# Design review: a minibinder against an actinomycete SRCR domain-containing protein

## The starting design and how it sits

The starting design is a 73-residue, three-helix minibinder directed at an SRCR domain-containing protein from Actinomycetes. All structures and binding effects described here are computed, and none has been measured.

Target sequence: MTRGKKLVATAGLSAAFVLGFASTAHALGSGPLNLDNGTGHFSGQWEFYPQGTGHGGLHVWGSVCDDSADGNGVYGQGRVHGLSWSSQRGDSNGSAAGCGSENREFYDSATTYSSYGYYQVCTDDLGSDTCDVSARLNR

Starting design: NKEEELKKEVEDDIKMLAEMPGKLSNPEKLGKFMIEDLKEYFPDNPKLIEKYKKEIEKIVEKSKKAKKAKKAQ

The predicted pose of the binder on its target:
């Protein structure tokens, strides 16, 4: 059983950071995040904040990079389940290859705490954008 | 109840995928991740896994067609 059943104390998970191979029910998700849509990429990290008064949510930080000097901008967006995509952030004008910074918290709703979120890196394109969307980023 | 919550979340993810025709650089990759997650969510319900798998595969195919149509413009 490779997904950590031997290392996980119970279904529903527990805090087992010392084990290094399994999530627990109260351990928060985190990890590296690398996305590439063919003309832009994101390289960085993600983590969930604990459920708490007025906050919580998905924290994403790293670089949003335009891999082409073709006039199309590259941006990142994040969300937690149940809410819309955030505003765009990244390589600001898209006129040259380069990287912008991402460092945002995509908060839970006022009424519920989301169990997962997503991040995407998109190239602004004529007609519609081209995006690489992460797998679920689980709390 | 936990199963009902997971079904709603999977259905919301399917809706998100369905709302992005032609926008995904690699719709097959996202669909694969979603299908693999079903086995973890519903380990004792192969009928439900197959139902959602078929829905995801349809949308991935539609997204591939929309992506092809977008490039032809």
């Amino acid at each position: 059983m490779t997904r950590g059943k031997k290392l996980v104390a119970t279904a529903g998970l527990s805090a087992a950071f010392v084990l290094g191979f399994a999530s627990t029910a109260h351990a928060l998700g985190s990890g590296p995040l690398n996305l590439d849509n063919g003309t832009g990429h994101f390289s960085g990290q993600w983590e969930f904040y604990p459920q708490g008064t007025g906050h919580g949510g998905l924290h994403v930080w790293g670089s949003v990079c335009d891999d082409s000097a073709d006039g199309n901008g590259v941006y990142g967006q994040g969300r937690v389940h149940g809410l819309s995509w955030s505003s765009q952030r990244g390589d600001s004008n898209g006129s040259a290859a380069g990287c912008g910074s991402e460092n945002r918290e995509f908060y839970d709703s006022a009424t519920t705490y989301s169990s997962y979120g997503y991040y995407q890196v998109c190239t602004d394109d004529l007609g519609s954008d081209t995006c690489d969307v992460s797998a679920r980023l689980n709390r | 109840n936990k199963e009902e919550e997971l079904k709603k979340e999977v259905e919301d993810d399917i809706k998100m995928l369905a709302e992005m025709p032609g926008k995904l650089s690699n719709p097959e990759k996202l669909g694969k991740f979603m299908i693999e997650d079903l086995k973890e969510y519903f380990p004792d319900n192969p009928k439900l896994i197959e139902k959602y798998k078929k829905e995801i595969e349809k949308i991935v195919e539609k997204s591939k067609k929309a992506k092809k149509a977008k490039k032809a413009q």

The binder's first helix lies along the target's His81, Tyr116, Tyr118 and Val133, with binder Glu9 and Asp13 forming salt bridges to target Arg136. Binder Lys23 and Ser25 make backbone hydrogen bonds with Cys131, in a target strand. The second helix meets the target's Asp132, Ala135 and Arg136, while Lys70, on the third, reaches the target's Ser128, Asp129 and Thr130.

Each mutant is built on the current lead and compared with it. All substitutions are in the binder.

## The tyrosine patch and the strand around Cys131

The first mutant combines Asp13 to Arg with Lys23 to Val. Asp13 hydrogen-bonds to target Tyr116 and Tyr118 and pairs with Arg136, while Lys23 holds target Cys131 through its backbone. Predicted binding is sharply reduced, and no reliable binding mode emerges. A positive charge facing Arg136 is a plausible cause, though the valine may contribute.

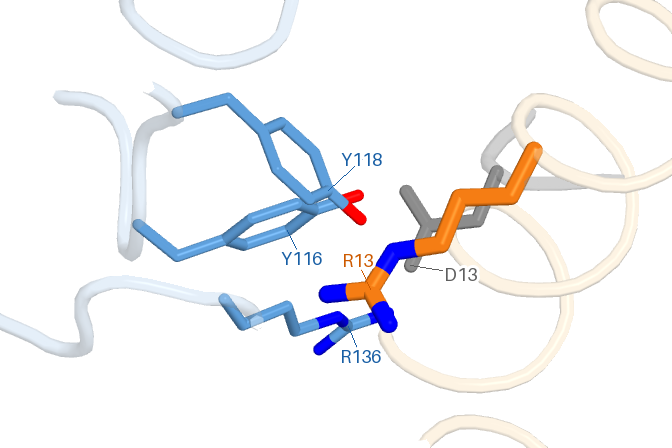
Asp13 to Arg overlaid on the earlier pose beside target Tyr116, Tyr118 and Arg136, with the old side chain gray, the new one orange and target residues blue. In every panel, a dashed line is a polar contact in that particular model; the text follows the consensus of the predictions, so the two can differ.

Gly22 to Lys alters a residue that only grazes target Ser128 and Asp129. The modelled interface deteriorates severely, leaving the binder's placement uncertain. Contacts do not explain this, but glycine may permit a backbone shape that the neighbouring bonds to Cys131 require.

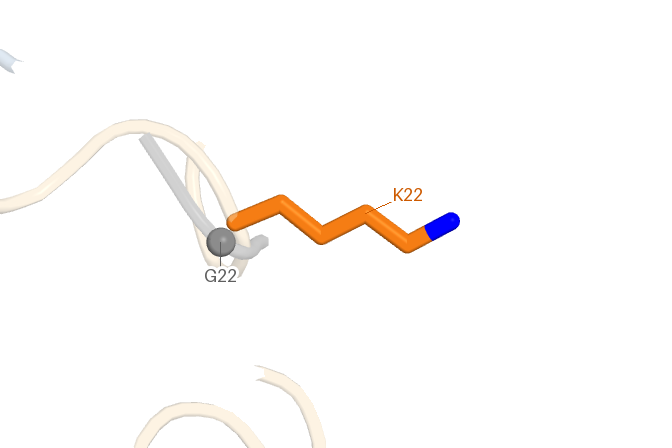
Gly22 to Lys, with no target residue near enough to draw.

Met16 to Glu comes together with Asp37 to Pro. Met16 rests against target Tyr118, and Asp37 just brushes target Arg136. Predicted binding is greatly reduced, with no dependable model of the complex. Either substitution could be responsible, since glutamate puts charge into a hydrophobic contact and proline tends to break a helix.

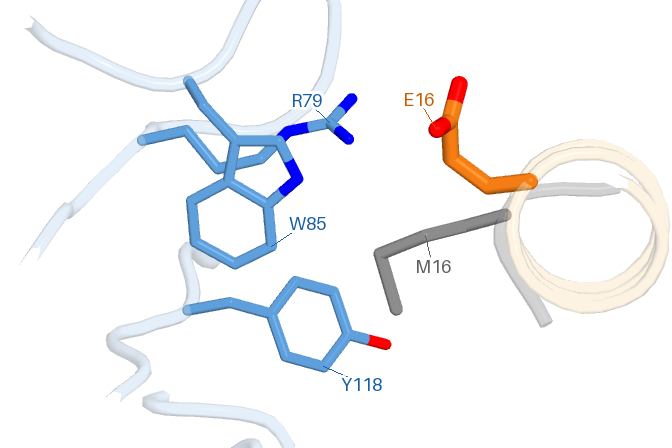
Met16 to Glu superimposed on the earlier pose, with target Arg79, Trp85 and Tyr118.

The next mutant pairs Ser25 to Arg with Tyr41 to Leu. Ser25 touches target Asn37 and hydrogen-bonds to the Cys131 backbone, while Tyr41 lies against target Arg136 and hydrogen-bonds to it. The modelled interface deteriorates so far that the binder has no convincing position. Arginine may crowd the strand, and leucine offers Arg136 no polar partner, but the effects cannot be separated.

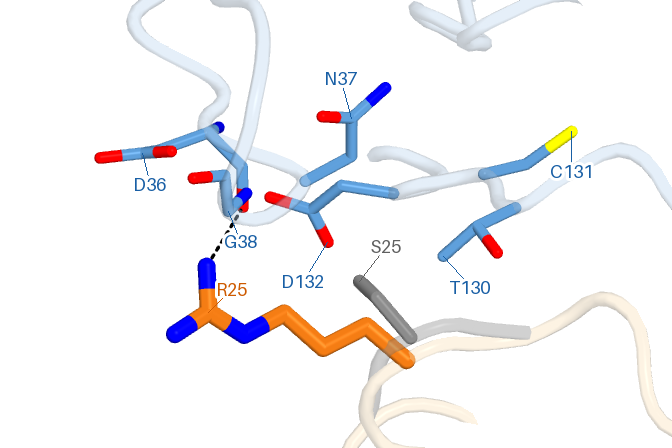
Ser25 to Arg among target Asp36, Asn37, Thr130, Cys131 and Asp132.

Pro21 to Ala changes a first-helix residue with no lasting target contact. Predicted binding is improved, and this mutant becomes the current lead. Ala21 also stays clear of the target, but binder Met20 now reaches target Trp85. Removing the rigid proline may let this end of the helix settle better.

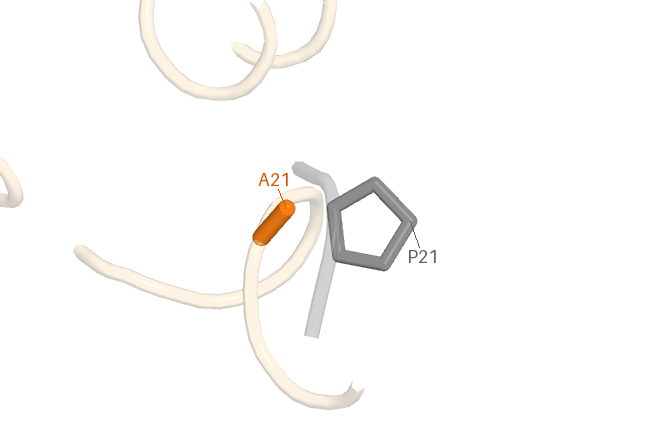
Pro21 to Ala, with no target residue within drawing range.

## The first helix and its neighbouring loop

Glu9 to Gln is combined with Ser25 to Glu. Glu9 contacts the target's Ser115, Tyr116 and Arg136, and Ser25 still sits by target Asn37 and Cys131. The modelled interface deteriorates. Gln9 replaces the Arg136 salt bridge with a hydrogen bond and loses the backbone hydrogen bond to Tyr116. Glu25 adds contact with target Thr130 and keeps the backbone pairing, but lacks the serine's additional bond to Cys131. Losses at either position could account for the result.

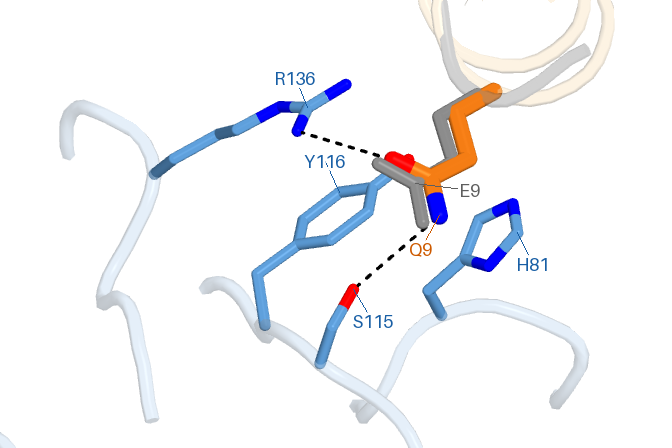
Glu9 to Gln with target His81, Ser115, Tyr116 and Arg136.

Lys2 to Leu affects the start of the first helix, where the lysine has no regular target partner. Predicted binding is essentially unchanged, and the substitution is not kept. Leucine finds no partner either, so the position probably lies outside the interface.

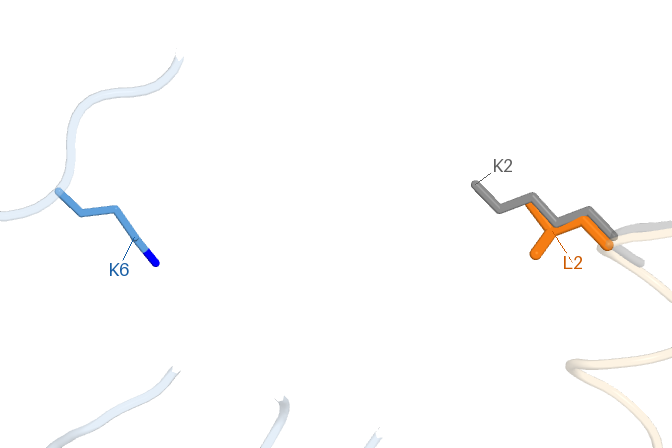
Lys2 to Leu, shown with target Lys6.

Met16 to Val shortens a side chain that, in the current lead, leans on target Arg79 and Tyr118. Predicted binding is drastically reduced, and the model cannot place the binder with confidence. This single substitution isolates position 16. Valine probably cannot reach as far as methionine, and its branched shape suits a helix less well.

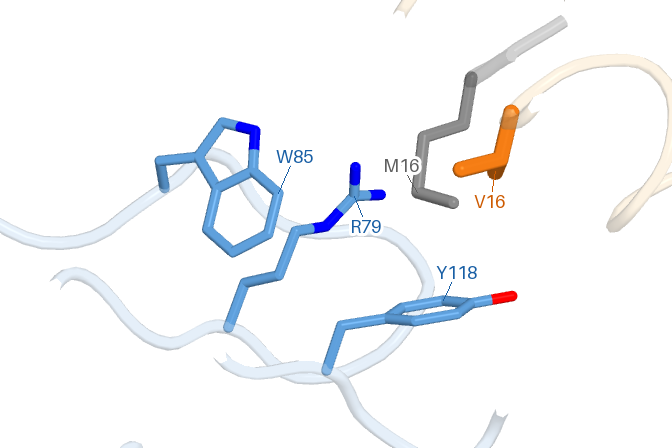
Met16 to Val near target Arg79, Trp85 and Tyr118.

Asp12 to Gln replaces a residue that touches and hydrogen-bonds to target His81. The modelled interface deteriorates markedly. Gln12 still touches the histidine, as binder Glu9 now does, but the hydrogen bond is gone. A short carboxylate appears to suit His81 better than a longer, neutral amide.

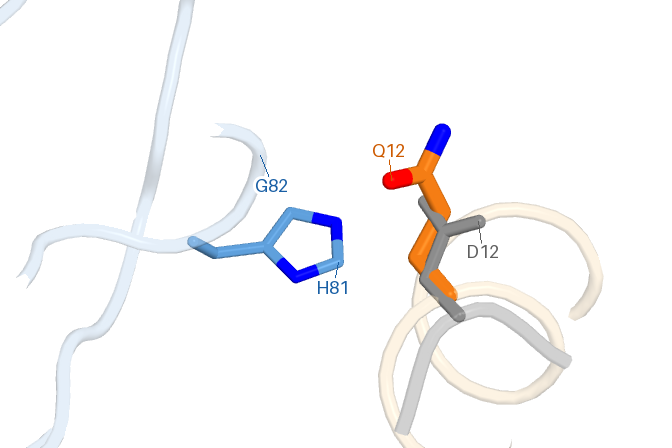
Asp12 to Gln beside target His81 and Gly82.

## Around Arg136 and Tyr118

Tyr41 to Asp exchanges the ring that lies against and hydrogen-bonds to target Arg136 for a small acid. Predicted binding is improved, making this the current lead. Binder Asp41 and Asp37 both form salt bridges with Arg136. Binder Glu9 and Asp13 give up theirs, and Glu9 also loses its hydrogen bond to target Ser115. The arginine seems better served by neighbouring acids on the second helix.

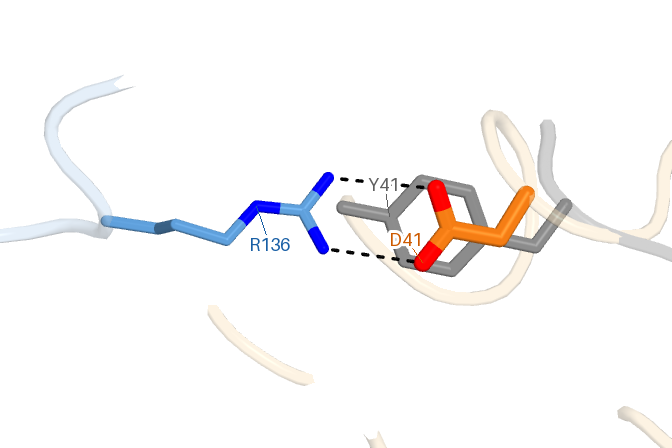
Tyr41 to Asp facing target Arg136.

Asp13 to Ser is paired with Met16 to Leu. Asp13 hydrogen-bonds to target Tyr116 and Tyr118, and Met16 presses against Tyr118. Predicted binding is heavily reduced, with no trustworthy pose. Serine may be too short to bridge the tyrosines, and leucine may lack methionine's flexible reach. The pairing leaves their shares of the loss unknown.

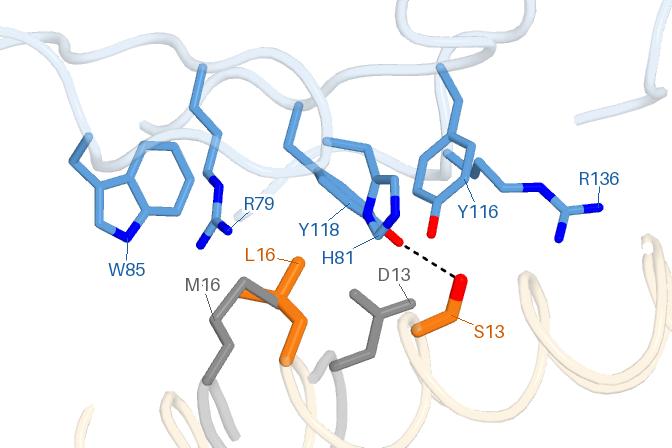
Asp13 to Ser and Met16 to Leu with target Arg79, His81, Trp85, Tyr116, Tyr118 and Arg136.

## The outer parts of the helices

Leu6 to Ile and Lys67 to Leu change the first and third helices at positions without persistent target contacts. The modelled interface improves, and both substitutions pass into the current lead. Neither new residue engages the target. Binder Lys70 regains a hydrogen bond to target Ser128, while binder Met20 leaves target Trp85 and Val133. The contacts give no clear explanation, although the helices may pack together differently.

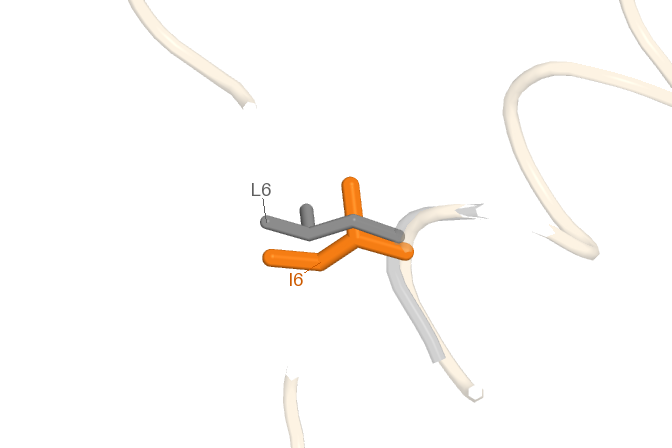
Leu6 to Ile, with no target residue close enough to show.

Glu55 to Ala removes a third-helix charge that makes no sustained contact with the target. Predicted binding stays about level, so the current lead stands. Alanine is likewise out of contact, which probably explains the indifference.

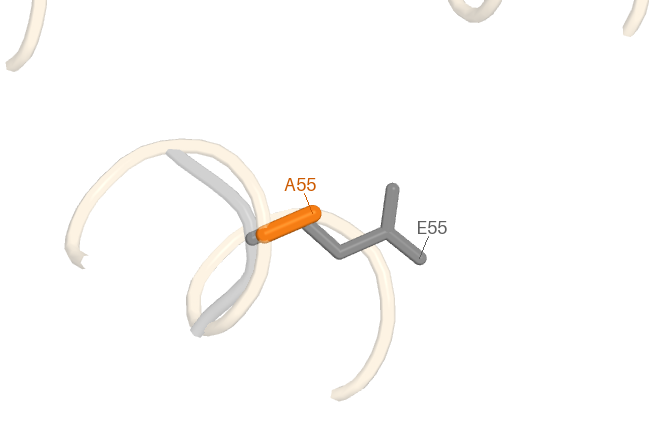
Glu55 to Ala, with no target residue near enough to include.

## The His81 loop and the hydrophobic contacts

Glu9 to Asn accompanies Asp12 to His. Glu9 now sits against target His81 and Tyr116, with a backbone hydrogen bond to the latter, and Asp12 hydrogen-bonds to His81. The modelled interface deteriorates badly. The binder shifts, and its Asn9 and Asp13 hydrogen-bond to His81, while His12 only rests against target His81 and Gly82. As with Gln12, loss of the Asp12 bond is a likely factor, though Asn9 also forfeits the bond to Tyr116.

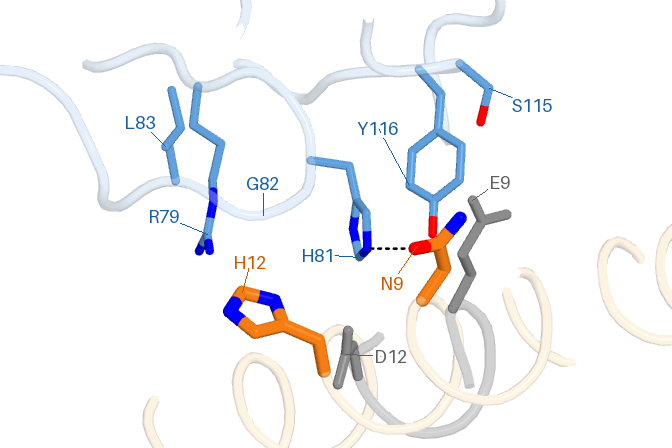
Glu9 to Asn and Asp12 to His near target Arg79, His81, Gly82, Ser115 and Tyr116.

Phe33 to Trp enlarges the ring covering target Ala135. Predicted binding is practically unchanged, and phenylalanine is retained. Trp33 extends to target Ser134, and a hydrogen bond to target Ser128 forms at binder Gly22 as one from binder Lys70 disappears. The site seems to accommodate the larger ring without rewarding it.

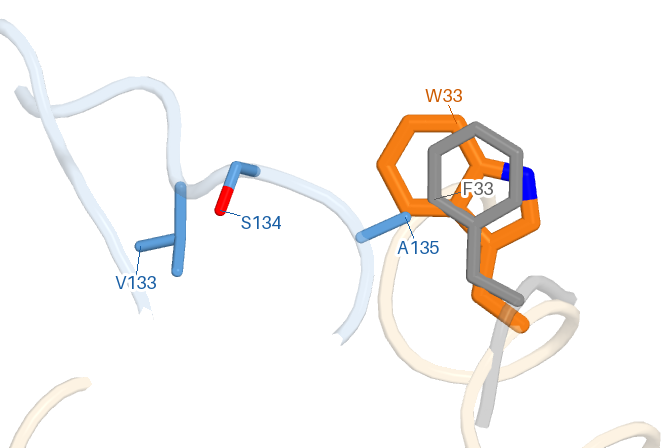
Phe33 to Trp over target Val133, Ser134 and Ala135.

Met20 to Ala trims a side chain that now touches target Cys131. The modelled interface holds roughly steady, and the substitution is not carried forward. Ala20 makes no consistent contact, but binder Leu24 settles against target Val133, which may compensate.

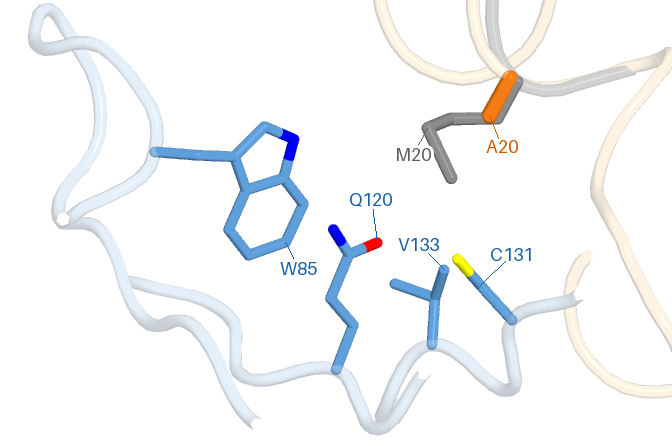
Met20 to Ala with target Trp85, Gln120, Cys131 and Val133.

## The final design

The best design overall carries Leu6 to Ile, Pro21 to Ala, Tyr41 to Asp and Lys67 to Leu. Its predicted binding is greatly improved over the start, and its interface is modelled with confidence.

Final design: NKEEEIKKEVEDDIKMLAEMAGKLSNPEKLGKFMIEDLKEDFPDNPKLIEKYKKEIEKIVEKSKKALKAKKAQ

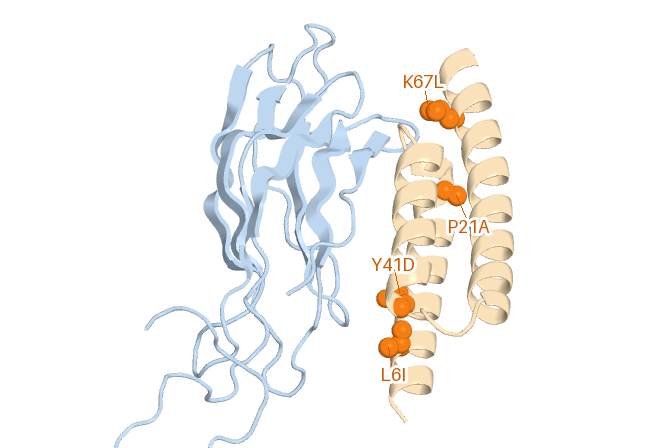
The final complex, with the target pale blue, the binder pale orange and side chains that differ from the start as orange spheres.

## What this target wants

On the binder's first helix, the predictions favor Asp12 as a short hydrogen-bonding partner for target His81 and Met16 as a long, unbranched contact for target Tyr118. They also support keeping Glu9 and Asp13 at the target's tyrosine patch, although those positions change only in paired substitutions.

Near target Cys131, the models favor alanine over proline at binder position 21, glycine at 22 and intact backbone pairing from 23 and 25. Small, polar Ser25 is the safer choice, again on paired evidence. On the second helix, they favor acids at 37 and 41 facing target Arg136 and accept either phenylalanine or tryptophan at 33. Ile6 and Leu67 are favored together, while binder positions 2, 20 and 55 tolerate the substitutions tried.

The predictions argue most clearly against lysine at binder position 22, valine at 16 and giving up the acid at 12. More tentatively, they discourage a positive charge facing target Arg136 and proline within the binder's second helix.